The target was a DNA-binding transcriptional regulator of the ArsR family from Microlunatus soli.

Target sequence: MTPAVADESASLARLARALSDPVRLRMLVALSESPAYPSDLADALKVSPSNMLDHLRHLRECGLVESVPGGVGSFVRLADLHLVTAVEELRNSAAFAVTTRNARSGDRPAGIADESVILAGSCG

Starting minibinder: SKKEERLDFLYALIEIFRKLLNEVEREIKALAENGSDPEEYAEKIEQAELLKTLIEAAKARIKEIENQ

Predicted structure:
Amino acid sequence: MTPAVADESASLARLARALSDPVRLRMLVALSESPAYPSDLADALKVSPSNMLDHLRHLRECGLVESVPGGVGSFVRLADLHLVTAVEELRNSAAFAVTTRNARSGDRPAGIADESVILAGSCG
Amino acid sequence: SKKEERLDFLYALIEIFRKLLNEVEREIKALAENGSDPEEYAEKIEQAELLKTLIEAAKARIKEIENQ
Repeated sequence: MTPAVADESASLARLARALSDPVRLRMLVALSESPAYPSDLADALKVSPSNMLDHLRHLRECGLVESVPGGVGSFVRLADLHLVTAVEELRNSAAFAVTTRNARSGDRPAGIADESVILAGSCG
Repeated sequence: SKKEERLDFLYALIEIFRKLLNEVEREIKALAENGSDPEEYAEKIEQAELLKTLIEAAKARIKEIENQ
């Protein structure tokens, strides 16, 4: 049986790799503040609906987000409170404010992100 | 112990960010040498700069916690 410590290290690596993508960084920051419907997230980040769904699928496969059914639709949130705390620790730095300002708005084609995902294999 | 857990997390995160940065910098060098797609090159440059900023953010947070 793999120790719980190894499991946590793999989870941390998946978070770090996701944070190194400008769109997924902004998604994780937004979700650390509040759960969101995919359409609202796409509008806020100026990402096409199909591109947003691809990013959300990636984060879900990495175990970083989950979809929660809510009557007619579903919304997305960070998978656990440790992720919320982790993202908040980074947000509380002045250097991070510069990072979020410089993150890409999302008008880039998904193809480059797809190439990165292909090379990384699983969730990164 | 709560303070120690936060510091351990931030140090581990920095190590992973450094590892990723090294990988991205090697990719940038390879792209520059092989006459690659300019869009991919720009995206990797942006990724490297993002990683550098994330490392600095984590380091700054460590200092803040240590001063509490």

All structures and binding outcomes here were computed, and none was tested by experiment.

Round 1 made the binder substitutions Leu13His + Phe17Leu + Glu46Phe, and their predicted effect on binding, relative to the starting template, was a large reduction. Binder Leu13 and Phe17 had covered a hydrophobic patch formed by target Leu12, Ala16, Leu19 and Leu90, while binder Glu46 had paired with target Arg104. The variant could not be placed reliably on the target. A polar ring in that patch, a smaller neighbor and a lost charge pair were all plausible causes.

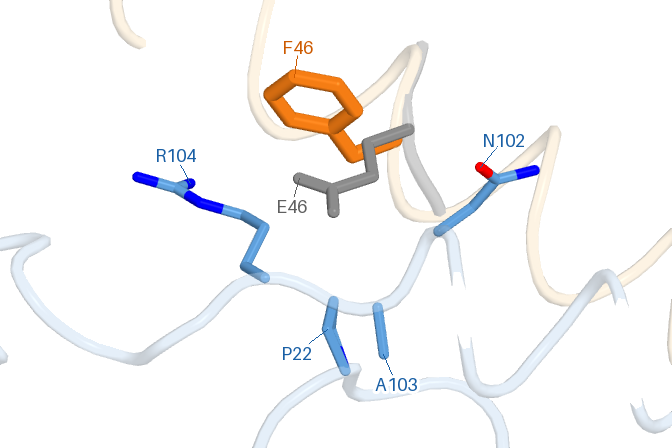
Glu46Phe near target Pro22 and Arg104, overlaid on the template's pose, with the old side chain gray, the new one orange and target residues blue. The close-ups each come from a single predicted structure, whose polar contacts are dashed; the text goes by what most predictions agree on, which may be fewer bonds.

For round 2, Leu50Ala + Arg61Lys, the predicted verdict was strongly unfavorable. Binder Leu50 had lain against target Ser20, Asp21, Pro22 and Leu25, and binder Arg61 had formed a salt bridge with target Glu89. No dependable binding mode emerged. Alanine fills much less space than leucine, and lysine keeps the charge but lacks arginine's broad hydrogen-bonding group, so either change may have mattered.

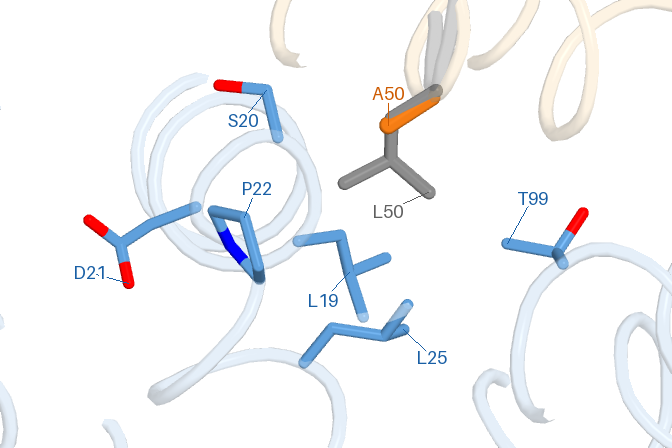
Leu50Ala near target Ser20, Pro22 and Leu25, overlaid on the template's pose.

With Glu43Asp + Leu50Asn + Ala57Ile in round 3, the target was predicted to be engaged better than by the template. Binder Asn50 exchanged much of leucine's packing for hydrogen bonds to the backbone of target Leu19 and Ser20. A short amide suits the end of a helix, where backbone groups often lack partners. Binder Ile57 kept alanine's contact with target Phe96, reached Ala95 and made a backbone hydrogen bond with target Ser93. Binder position 43 had no stable contact before or after. The credit could not be divided, and all three substitutions entered the template.

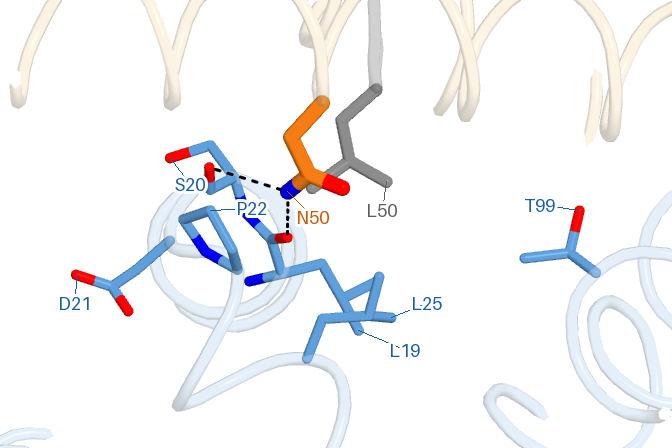
Leu50Asn beside target Leu19, Ser20 and Pro22.

What Glu5Tyr + Ile16Leu did to predicted binding in round 4 was improve it. Binder Tyr5 brushed target Glu8 and His82, where glutamate had made no lasting contact. Binder Leu16 met the same target residues as isoleucine had, Leu12, Ala13 and Ala16, and binder Ile57 now reached target Leu90. Leucine's greater preference for helices may have helped, as may the removal of a negative charge near target Glu8. Both substitutions were carried forward.

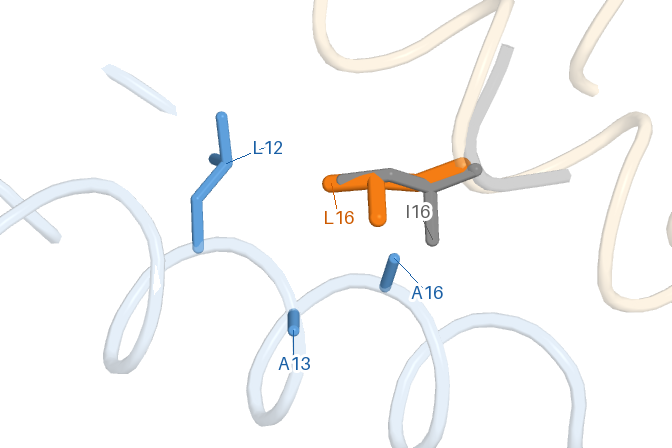
Ile16Leu against target Leu12, Ala13 and Ala16.

Looking at Ala58Leu in round 5, the computed verdict was heavily unfavorable. Binder Ala58 had only grazed target Leu90. The leucine packed against it, but binder Leu13 and Ile57 both lost their contacts with that same residue. The larger side chain apparently crowded out its neighbors, which shows how adding one hydrophobic contact can cost others.

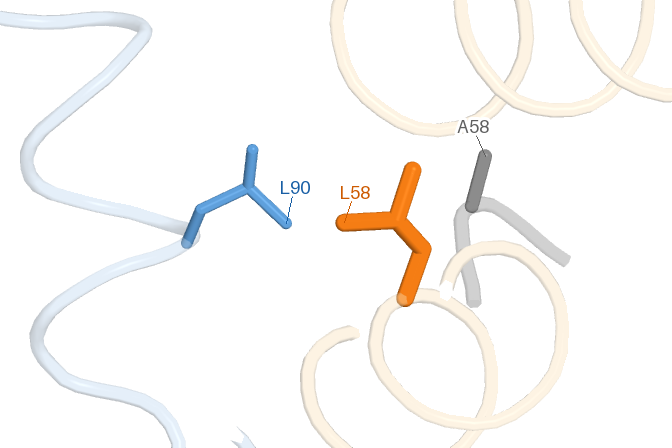
Ala58Leu next to target Leu90.

With Ala12Val + Asn50Tyr in round 6, the modelled engagement was far worse than the template's. Binder Val12 made fuller contact with target Leu12 than alanine had. Binder Tyr50 kept the hydrogen bond to the backbone of target Leu19 and reached Leu25, but lost the bond to Ser20. Nearby, binder Gln47 let go of target Ser20, and binder Glu46 of target Pro22, suggesting that the ring disturbed this polar corner.

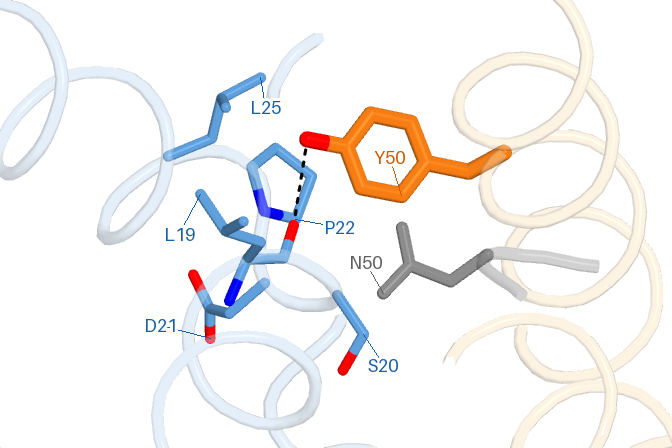
Asn50Tyr among target Leu19, Ser20, Pro22 and Leu25.

Round 7 tried Ile57Leu, and its predicted effect was to reduce binding. Leucine still lay against target Ala95 and Phe96, but the packing with target Leu90 and the backbone hydrogen bond with Ser93 disappeared. Since the two side chains are isomers, the difference was probably one of shape, with isoleucine's branch near the backbone fitting this site better.

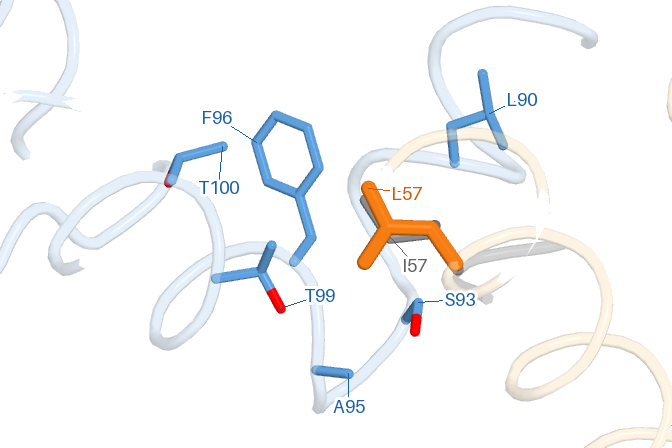
Ile57Leu among target Leu90, Ser93, Ala95 and Phe96.

For Arg6Ile + Leu20Tyr + Asn50Arg in round 8, the predicted verdict was sharply unfavorable. Binder Ile6 still touched target Glu89 but could not replace arginine's salt bridge. Binder Tyr20 stayed on target Arg17 while trading Ala16 for Ser20, and binder Arg50 kept the backbone hydrogen bond to target Ser20 but not to Leu19. Binder Leu16 and Leu54 also lost packing, so the cost may have been spread over both helices.

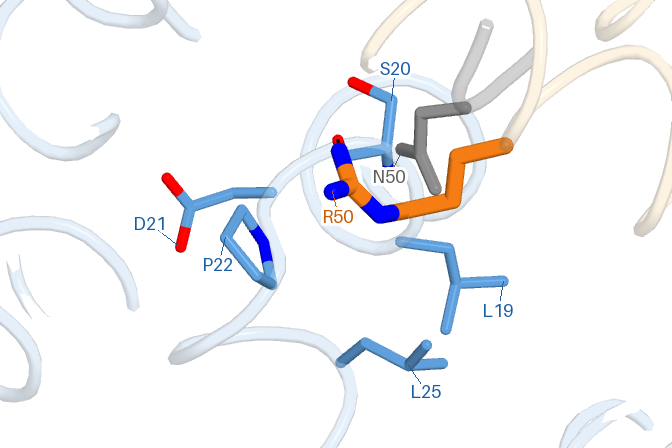
Asn50Arg beside target Leu19, Ser20 and Pro22.

With Phe17Leu + Leu20Pro + Ile65Ala in round 9, the target was expected to be held much less well than by the template. Binder Phe17 and Leu20 had together covered target Ala16, Arg17 and Leu19, whereas binder Ile65 had scarcely reached target Glu89. The variant's position on the target was uncertain. Proline cannot donate a backbone hydrogen bond and tends to break helices, making it a natural suspect, though the smaller residue at 17 could also have contributed.

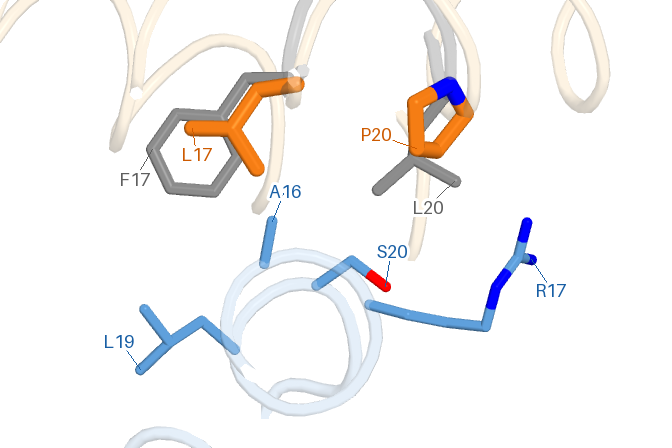
Leu20Pro and Phe17Leu near target Ala16, Arg17 and Leu19, overlaid on the template's pose.

In round 10, Leu10Tyr + Leu16Phe + Asn50His cut predicted binding substantially. Binder Tyr10 hydrogen-bonded to target Glu89, which leucine had simply rested against. However, binder Phe16 lost target Ala16, and binder His50 bonded to the backbone of target Leu19 but no longer to Ser20. The whole binder shifted, and its Glu46, Gln47 and Leu54 lost packing, perhaps because the three rings did not fit the original arrangement.

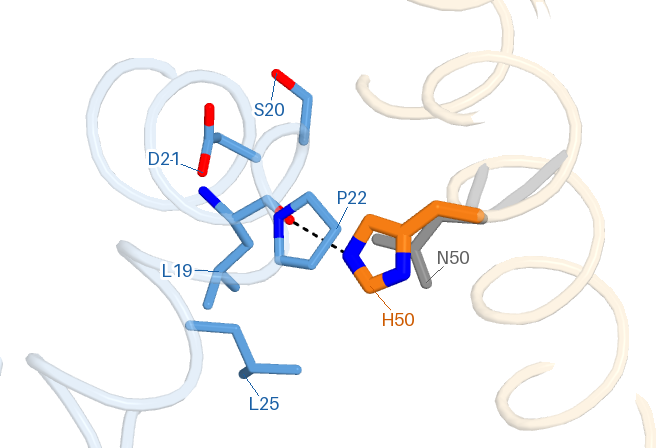
Asn50His near target Leu19, Ser20 and Pro22, with the template laid onto the new pose.

The computed verdict on round 11, Arg6Tyr + Ala12Gln + Leu51Ser, was strongly unfavorable. Binder Tyr6 lay against target Thr85 and Glu89 without arginine's salt bridge, and binder Ser51 hardly reached target Ser20, which leucine had covered. Binder Gln12 made closer contact with target Leu12 than alanine had, but this apparently did not compensate.

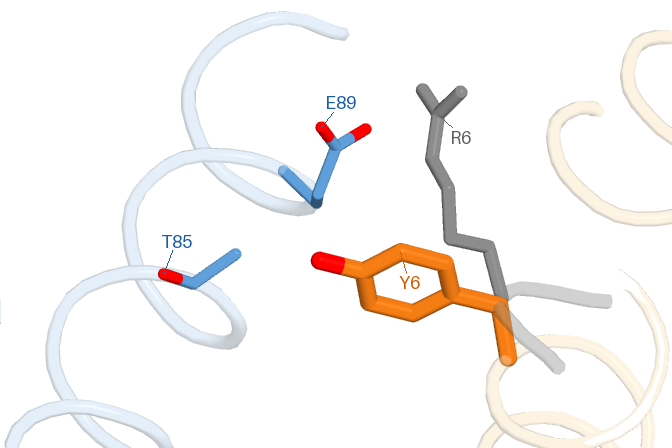
Arg6Tyr beside target Thr85 and Glu89.

With Leu13Ser + Glu46Tyr in round 12, predicted engagement fell far below the template's, and no trustworthy complex was obtained. Binder Leu13 had bridged target Leu12, Ala16 and Leu90, while binder Glu46 had by then retained only its packing on target Pro22. As in round 1, a polar residue at 13 came with an aromatic one at 46. Leaving the hydrophobic patch uncovered seemed the likelier cause, but the two were never separated.

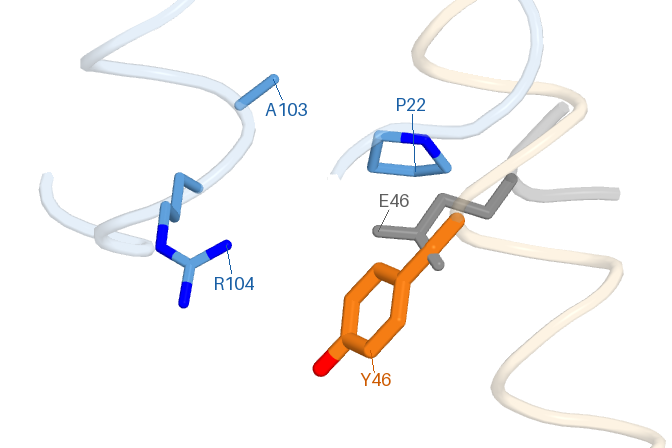
Glu46Tyr near target Pro22 and Arg104.

What Phe17Val + Arg61Gly did to predicted binding in round 13 was reduce it greatly. The pair removed the binder's ring from target Ala16 and Leu19, along with the side chain that had touched target Ser93 and paired with Glu89. The variant found no convincing placement. Valine and glycine are also poor helix formers, so the binder's own structure may have suffered.

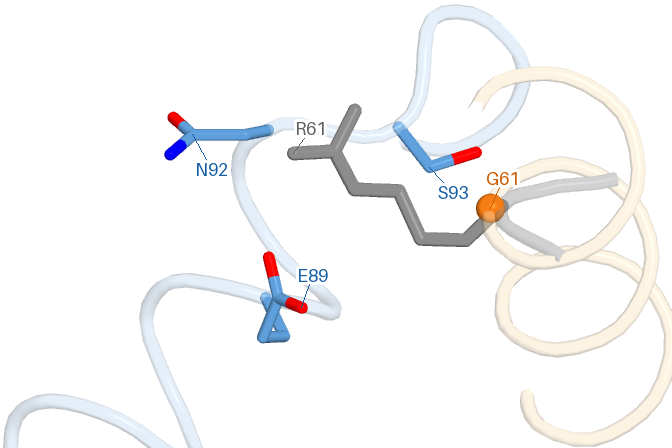
Arg61Gly near target Glu89, Asn92 and Ser93, overlaid on the template's pose.

For Arg6Glu + Asn50Gly in round 14, the prediction was again very unfavorable, with no reliable binding geometry. Binder Glu6 would bring a negative charge to target Glu89, turning an attraction into a likely repulsion. Binder Gly50 had no side chain with which to bond to the backbone of target Leu19 and Ser20.

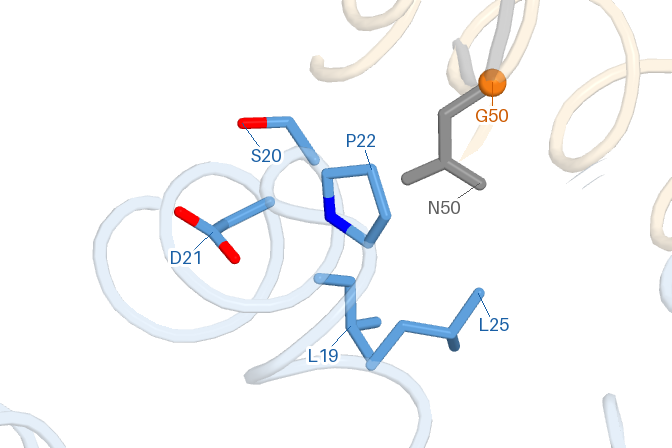
Asn50Gly near target Leu19 and Ser20, overlaid on the template's pose.

With Leu10Tyr + Leu16Val + Asn50Leu in round 15, the target was predicted to be engaged far less well. Binder Tyr10 only skimmed target Glu89, while binder Val16 kept leucine's partners. Binder Leu50 packed against target Ser20, Pro22 and Leu25 but gave up the backbone hydrogen bonds. The binder moved, and its Leu13, Leu54 and Arg61 lost contacts. Tyr10 had also accompanied the shift in round 10, so restoring the original leucine at 50 could not be blamed alone.

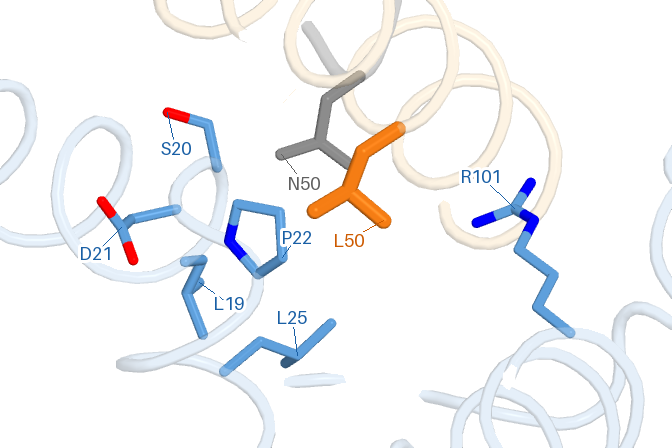
Asn50Leu against target Ser20, Pro22 and Leu25.

In round 16, Arg6Glu + Phe17Thr + Leu51Phe greatly reduced predicted binding and left the binder's placement unresolved. The charge facing target Glu89 was reversed again, a small polar residue replaced the ring on target Ala16 and Leu19, and a bulkier one replaced the leucine on target Ser20. Any of these could have been responsible.

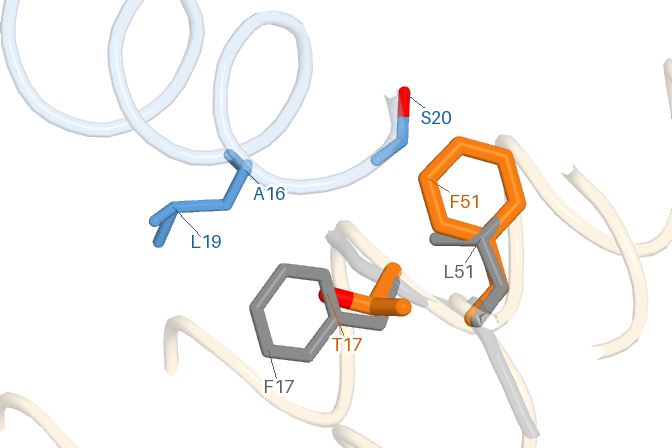
Leu51Phe and Phe17Thr near target Ala16, Leu19 and Ser20, overlaid on the template's pose.

Looking at Phe9Ile in round 17, the predicted verdict was favorable. Binder Phe9 had touched target Leu12, Ala86 and Glu89, whereas isoleucine sat on Thr85 and Ala86. Binder Glu4, Tyr5 and Asp8 gained contacts with target Thr2, Val5 and Met1, respectively, although binder Leu13, Leu16 and Glu46 lost some packing. The smaller side chain probably let the start of the binder's first helix settle against the target's N terminus. The substitution was kept.

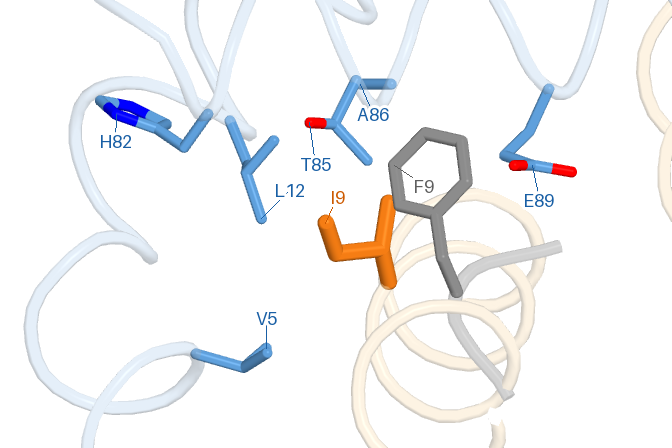
Phe9Ile among target Leu12, Thr85, Ala86 and Glu89.

That variant was the best overall, carrying Glu5Tyr + Phe9Ile + Ile16Leu + Glu43Asp + Leu50Asn + Ala57Ile. Its interface was modelled with confidence, and it was predicted to bind far better than the starting design.

Final sequence: SKKEYRLDILYALIELFRKLLNEVEREIKALAENGSDPEEYADKIEQAENLKTLIEIAKARIKEIENQ

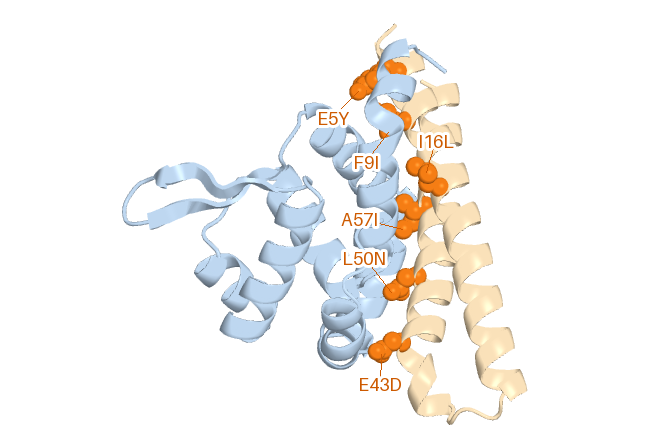
The final complex, with the target pale blue, the binder pale orange and the side chains that differ from the start as orange spheres.

The predictions favored a closely fitted hydrophobic center, with binder Leu13, Leu16, Phe17 and Leu54 covering target Leu12, Ala13, Ala16, Leu19, Ala86 and Leu90. The clearest evidence came from single substitutions in the binder: isoleucine over phenylalanine at 9, against target Thr85 and Ala86; isoleucine over leucine at 57, against target Leu90, Ala95 and Phe96; and alanine over leucine at 58.

Around that center, the favored design placed binder Arg6 and Arg61 against target Glu89, and binder Glu23 against target Arg17. Binder Gln47 and Asn50 hydrogen-bonded to target Ser20, and binder Tyr5 and Asp8 engaged the target's N-terminal stretch. The predictions disfavored variants with polar residues at binder position 13, smaller ones at 17, proline at 20, the loss of arginine at 6 or 61, or the replacement of Asn50, though each of these was tested only alongside other changes.